Client: Which surface of the target does this minibinder cover?

Consultant: A mostly helical, largely nonpolar patch with charged edges, on the L-arabinose transporter ATP-binding protein from Pseudomonas. All structures and binding effects here are computational predictions, not measurements.

Client: The target sequence is: MATATPDSKIVHALGLIDTAEHPTEVRFATAYATGYIEALYDAKLITAPAVQCYRDDAQARRARRLTELGVGDQG

The 79-residue starting binder is: NNELEEGETEEEEEARLELSRLLRYNLIKQMKELVKELKDEGIPKEEFRKYMKIWGKMIGFTDEELEKAINDILKEVFG

Predicted structure:
């Protein structure tokens, strides 16, 4: 059976940001993903470069999704 | 939950339980930071209760655990 790895759990959490349908939901999904990322780093299950990459990814998805929902400056 | 997972040593169980504690701690910490931001933006308290319940259940919080955490966060941030 497929087991959830640390990376797959993070990827799932990041995906929730992409599918959020309301700006507040985007914010909560980002907080959820970030908490998961930090917990895995605290538990030494991901490296410092990996945690930074995931943090950056979460913020990028947050910004993109908020723009798609019409919240951020689009230019 | 009940017994050790199949093939799991006591050390592996302790590591799994420690991760669970770190997850809950870090998620509550992140939610607290978000509540501070939402207060500054004027978001209704009921809106974040809804989202916190959804997210907390994803990591295995019961409704009772979530209500305690939400109430504690609200008291710290608003009260």
């Amino acid at each position: 059976m497929a087991t959830a790895t640390p990376d797959s759990k993070i990827v799932h959490a990041l995906g929730l940001i992409d599918t959020a349908e309301h700006p507040t939901e985007v914010r909560f999904a980002t907080a959820y993903a970030t908490g998961y990322i930090e917990a895995l780093y605290d538990a030494k299950l991901i490296t410092a470069p990996a945690v930074q990459c995931y943090r950056d990814d979460a913020q990028a998805r947050r910004a993109r999704r908020l723009t798609e929902l019409g919240v951020g400056d689009q230019g | 939950n009940n017994e050790l997972e199949e093939g799991e040593t006591e050390e592996e169980e302790e590591a799994r339980l420690e991760l669970s504690r770190l997850l809950r701690y870090n998620l509550i910490k992140q939610m607290k930071e978000l509540v501070k931001e939402l207060k500054d933006e004027g978001i209704p308290k009921e809106e974040f209760r809804k989202y916190m319940k959804i997210w907390g259940k994803m990591i295995g919080f019961t409704d009772e655990e979530l209500e305690k955490a939400i109430n504690d966060i609200l008291k710290e941030v608003f009260g």

What about mutating binder asparagine 26 to leucine?

Consultant: Asn26, on the first helix, lies against target Gly35, Glu38 and Ala39 and hydrogen-bonds to Asp42. The mutation is a large predicted loss. No reliable pose emerges, plausibly because leucine cannot make that bond.

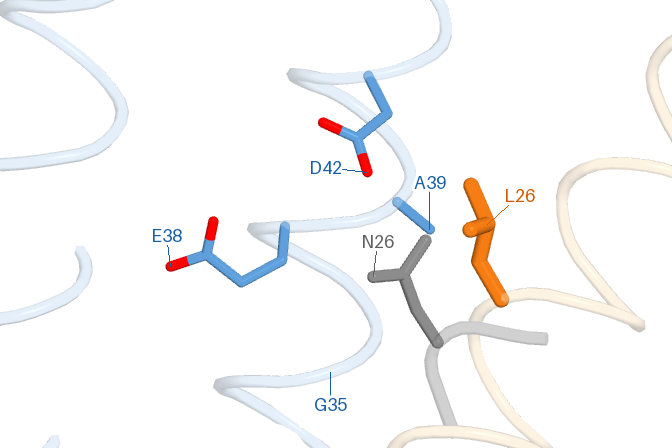
Asparagine 26 to leucine, old side chain gray and new orange, with target Gly35, Glu38, Ala39 and Asp42 in blue. Dashes in these pictures mark polar contacts in a single prediction; a bond that most other predictions lack is treated as absent in the text.

Client: And asparagine 26 to threonine with glutamine 30 to tryptophan?

Consultant: Gln30, a turn beyond Asn26, touches target Ala31, Thr34 and Gly35. This design is predicted to bind far more weakly, and its placement is uncertain. Threonine may fall short of Asp42, or tryptophan may crowd the target helix.

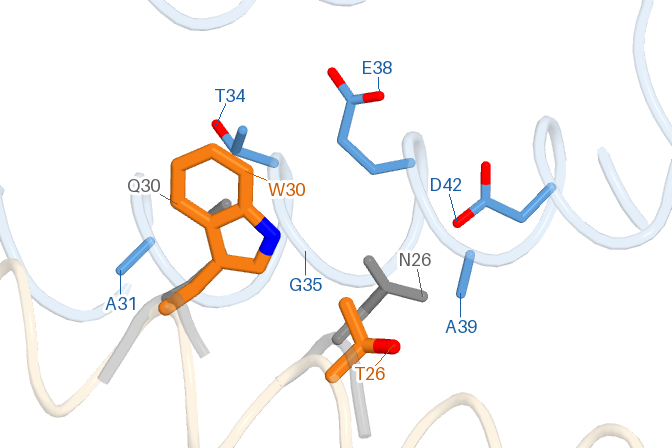
Asparagine 26 to threonine and glutamine 30 to tryptophan, near target Ala31, Gly35 and Asp42.

Client: What about phenylalanine 48 to leucine?

Consultant: Phe48, on the second helix, rests against target Phe28. The mutation is predicted to be advantageous, and this design becomes the current lead. Leucine keeps the contact and may fit more easily beside the ring.

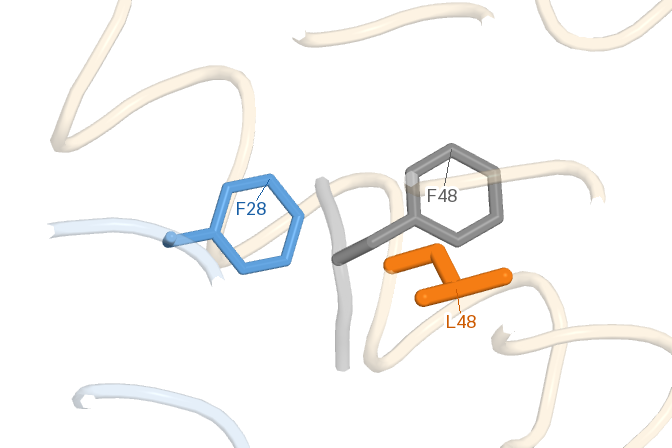
Phenylalanine 48 to leucine, beside target Phe28.

Client: Building on that, leucine 27 to serine?

Consultant: Leu27, on the first helix, meets target Tyr32 and Gly35. Serine is predicted to be tolerated, but is not kept. It only grazes Gly35, suggesting that leucine's packing here contributes little.

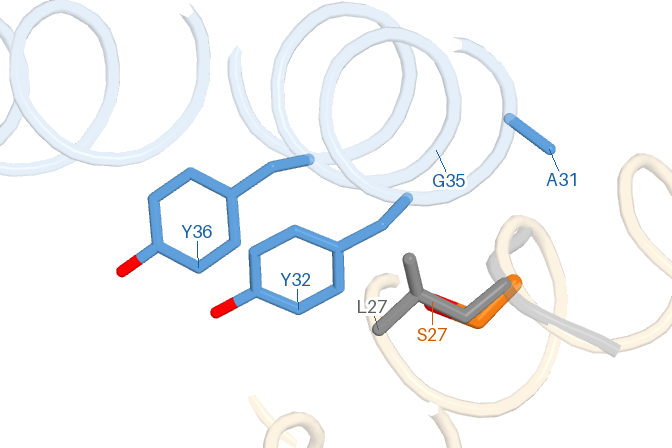
Leucine 27 to serine, near target Tyr32 and Gly35.

Client: How about leucine 48 to tryptophan?

Consultant: Leu48 sits against target Phe28, and this replacement gives a poorer predicted binder than the current lead. Tryptophan still reaches Phe28, but with leucine ahead of both aromatics, space there seems limited.

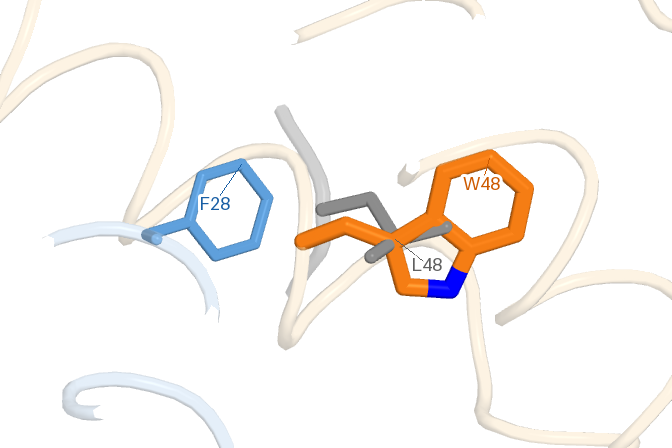
Leucine 48 to tryptophan, beside target Phe28.

Client: Leucine 34 to aspartate, together with glutamate 37 to tryptophan?

Consultant: On the first helix, Leu34 covers target Arg27, Phe28 and Ala31, while Glu37 forms a salt bridge with Arg27. The pair is predicted to be severely damaging, with no dependable pose. Burying a charge beside Phe28 is a likely cause, though tryptophan may share the blame.

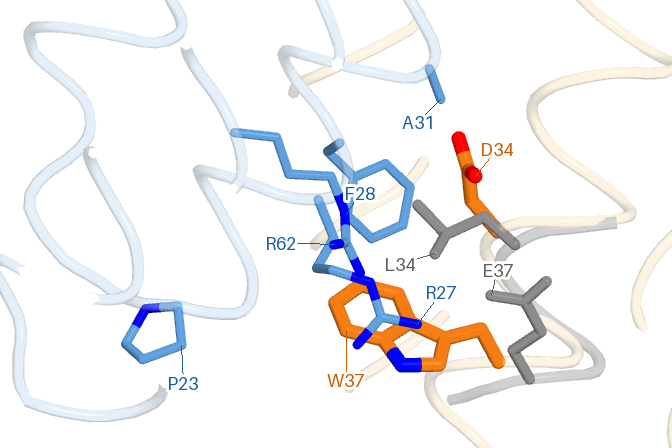
Leucine 34 to aspartate and glutamate 37 to tryptophan, laid onto the earlier pose near target Arg27, Phe28 and Ala31.

Client: What of leucine 19 to aspartate with leucine 27 to phenylalanine?

Consultant: Leu19, earlier on that helix, touches target Leu40 and Leu45, and Leu27 touches Tyr32 and Gly35. Predicted binding is about the same, so the current lead stands. Asp19 just brushes target Ala43 and Phe27 finds no lasting partner, so both leucines look dispensable.

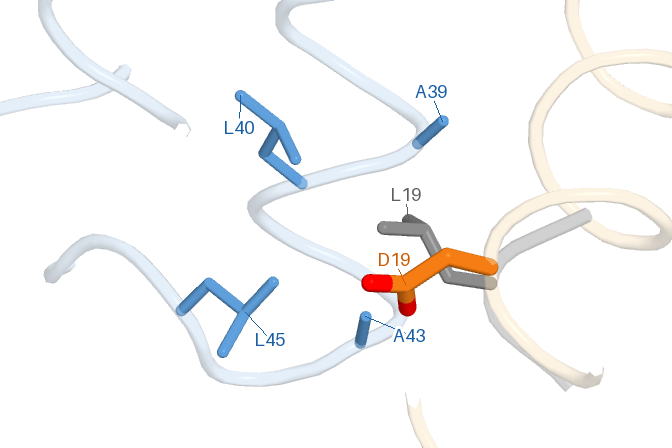
Leucine 19 to aspartate, near target Leu40, Ala43 and Leu45.

Client: And glutamate 37 to aspartate?

Consultant: Glu37 pairs with target Arg27. Shortening it is predicted to be neutral, and the mutation is not carried forward. Aspartate hardly reaches the arginine, which suggests this salt bridge is optional.

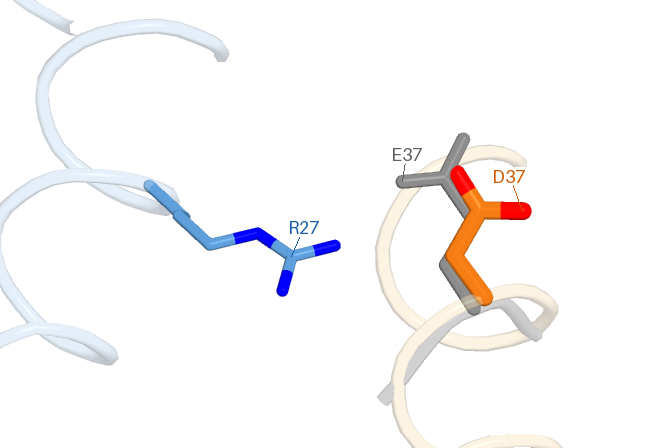
Glutamate 37 to aspartate, near target Arg27.

Client: What does tyrosine 51 to valine do?

Consultant: Tyr51, on the second helix, spans target Thr24, Glu25 and Phe28. The design is predicted to bind more weakly. Valine retains only Phe28, apparently lacking the ring's reach.

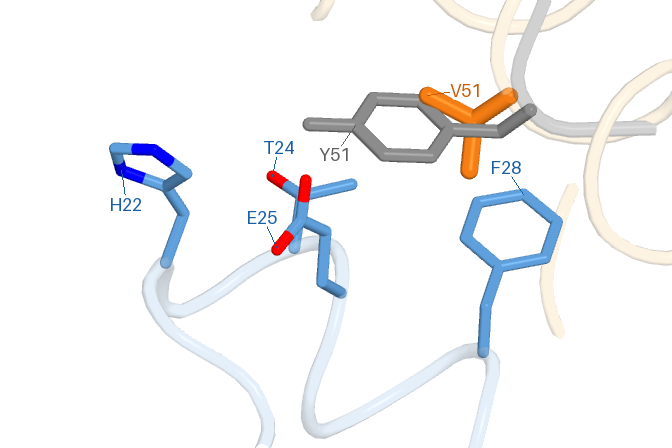
Tyrosine 51 to valine, near target Thr24, Glu25 and Phe28.

Client: And leucine 38 to tryptophan?

Consultant: Leu38, late in the first helix, contacts target Phe28. This is a predicted loss. Tryptophan touches Thr24 and Arg27 as well, but binder Tyr51 loses target Glu25 and binder Trp55 loses target Leu16. Its bulk probably disturbs the neighboring packing.

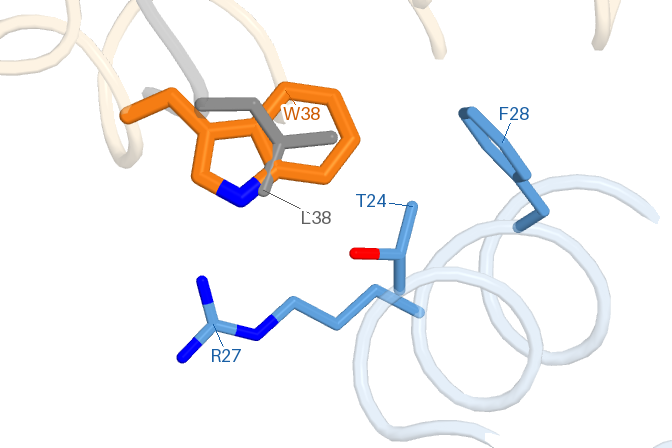
Leucine 38 to tryptophan, near target Thr24, Arg27 and Phe28.

Client: How about asparagine 26 to tyrosine with glutamine 30 to asparagine?

Consultant: In the current lead, Asn26 bonds to target Asp42, and Gln30 touches Ala31 and Thr34. The pair is predicted to be tolerated, without displacing that lead. Tyr26 also hydrogen-bonds to Asp42, and Asn30 bonds to the backbone of Ala31. Preserving a partner for Asp42 may be what matters.

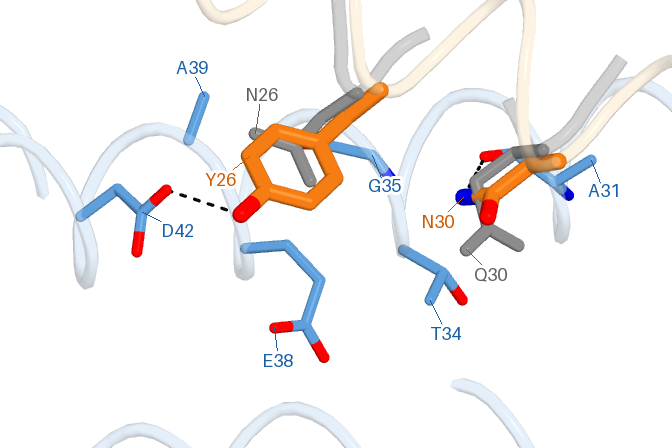
Asparagine 26 to tyrosine and glutamine 30 to asparagine, near target Ala31, Thr34 and Asp42.

Client: Leucine 22 to tyrosine?

Consultant: Leu22, on the first helix, lies over target Ala39, Asp42 and Ala43. Predicted binding hardly changes, so leucine stays. Tyrosine covers the same residues, and its extra size seems to add nothing.

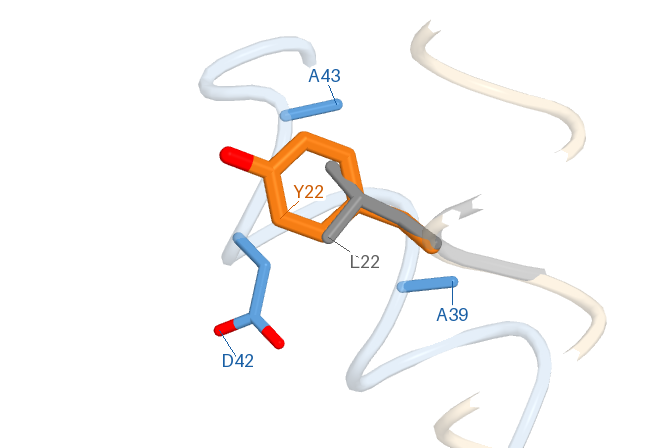
Leucine 22 to tyrosine, near target Ala39, Asp42 and Ala43.

Client: What about glutamate 37 to glutamine with methionine 52 to phenylalanine?

Consultant: Glu37 bridges to target Arg27, and Met52, on the second helix, touches Phe28. The result is a poorer predicted binder. Gln37 hydrogen-bonds to Arg27 and binder Met31 gains target Ala31, but Phe52 has no stable contact. Since aspartate at 37 is tolerated, losing the flexible methionine is the likelier cause, though neither mutation is isolated.

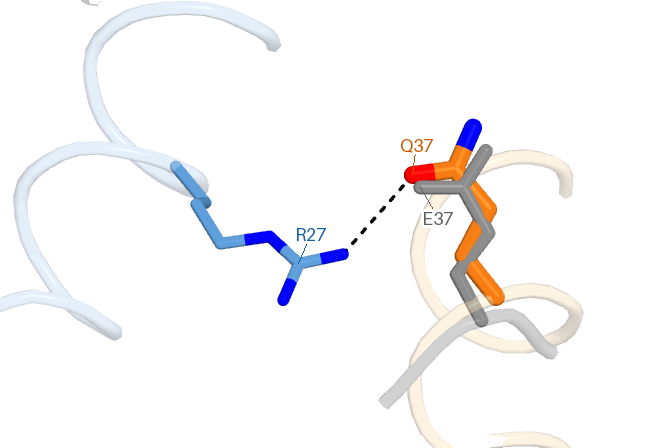
Glutamate 37 to glutamine, near target Arg27.

Client: And glutamate 13 to arginine with tryptophan 55 to phenylalanine?

Consultant: Glu13, on the first helix, has no regular target contact, while Trp55, on the second, meets target Leu16, Phe28, Ala29 and Tyr32. The design is predicted to bind more tightly and becomes the current lead. Phe55 trades Leu16 for Glu25, binder Glu47 gains a hydrogen bond to target Thr24, and binder Leu27 leaves target Gly35. The smaller ring may let the helix settle better, but Arg13, still without a partner, could contribute through charge.

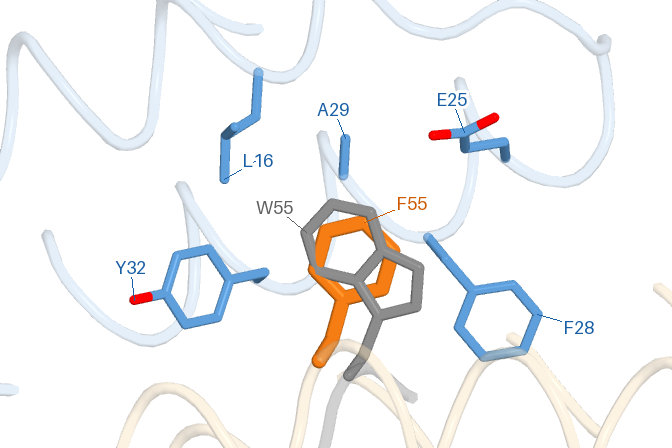
Tryptophan 55 to phenylalanine, near target Leu16, Glu25, Phe28, Ala29 and Tyr32.

Client: Isoleucine 28 to valine with lysine 75 to glutamate?

Consultant: These binder residues, on the first and third helices, make no consistent contact with the target. The pair is predicted to be neutral and is not kept. Neither replacement engages the target, which probably explains it, although binder Met31 picks up target Phe28.

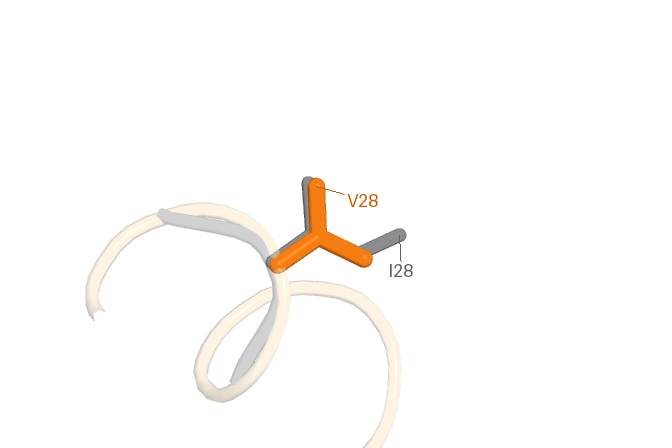
Isoleucine 28 to valine, with no target residue close enough to draw.

Client: What about leucine 38 to isoleucine?

Consultant: Leu38 leans on target Phe28. The mutation is a predicted gain and joins the current lead. Ile38 touches target Arg27 instead, and binder Glu37 loses its salt bridge. Binder Met31, Ile43 and Ile59 gain target Phe28, Thr24 and Tyr36, respectively. Different branching at the same size may improve the surrounding fit.

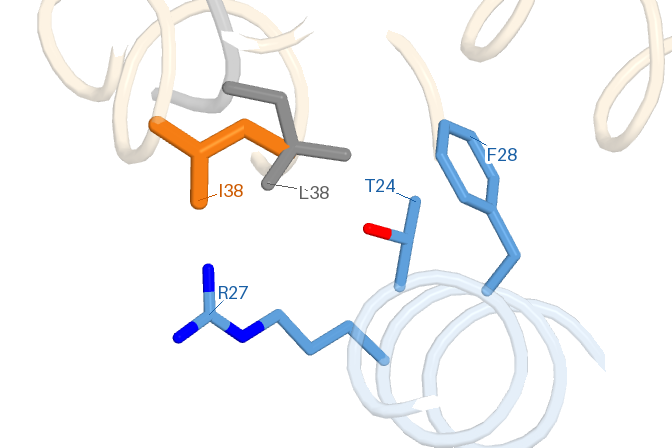
Leucine 38 to isoleucine, near target Thr24, Arg27 and Phe28.

Client: And asparagine 26 to histidine?

Consultant: Asn26 still touches target Gly35, Glu38 and Ala39 and bonds to Asp42. Histidine is predicted to be tolerated, leaving the current lead in place. It reproduces those contacts, consistent with this position needing a donor that reaches Asp42.

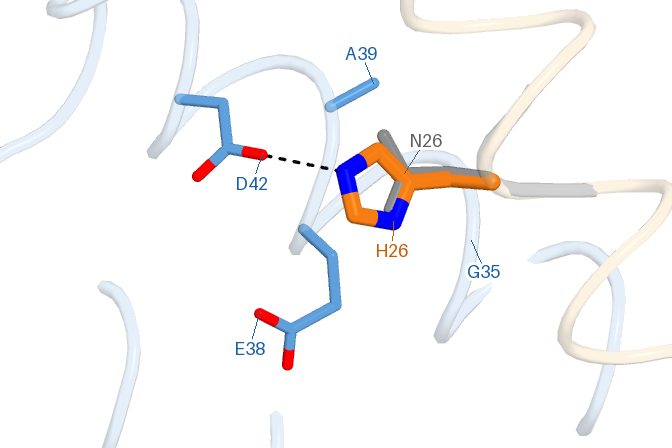
Asparagine 26 to histidine, near target Gly35, Glu38, Ala39 and Asp42.

Client: Which design ranks highest overall?

Consultant: The one carrying Arg13, Ile38, Leu48 and Phe55, a far better predicted binder than the start, with a confidently modelled interface. Its sequence is: NNELEEGETEEEREARLELSRLLRYNLIKQMKELVKEIKDEGIPKEELRKYMKIFGKMIGFTDEELEKAINDILKEVFG

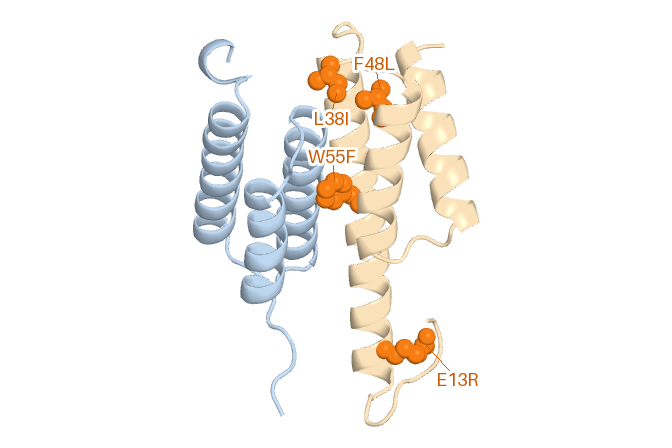
The final complex, target pale blue and binder pale orange, with side chains that differ from the start as orange spheres.

Client: So what does this target want from a binder?

Consultant: The predictions favor a snug nonpolar cluster around target Phe28 and neighboring Arg27 and Tyr32. On the binder, that means leucine at 48, isoleucine at 38 and tyrosine's reach at 51. Paired mutations point, less firmly, to leucine at 34, methionine at 52 and phenylalanine at 55. Position 26 appears to need a hydrogen-bond donor for target Asp42, such as asparagine or histidine. Binder positions 19, 22 and 27 are more forgiving, and the salt bridge from 37 seems expendable. The predictions disfavor tryptophan at 38 or 48, valine at 51, leucine at 26 and, probably, a buried charge at 34.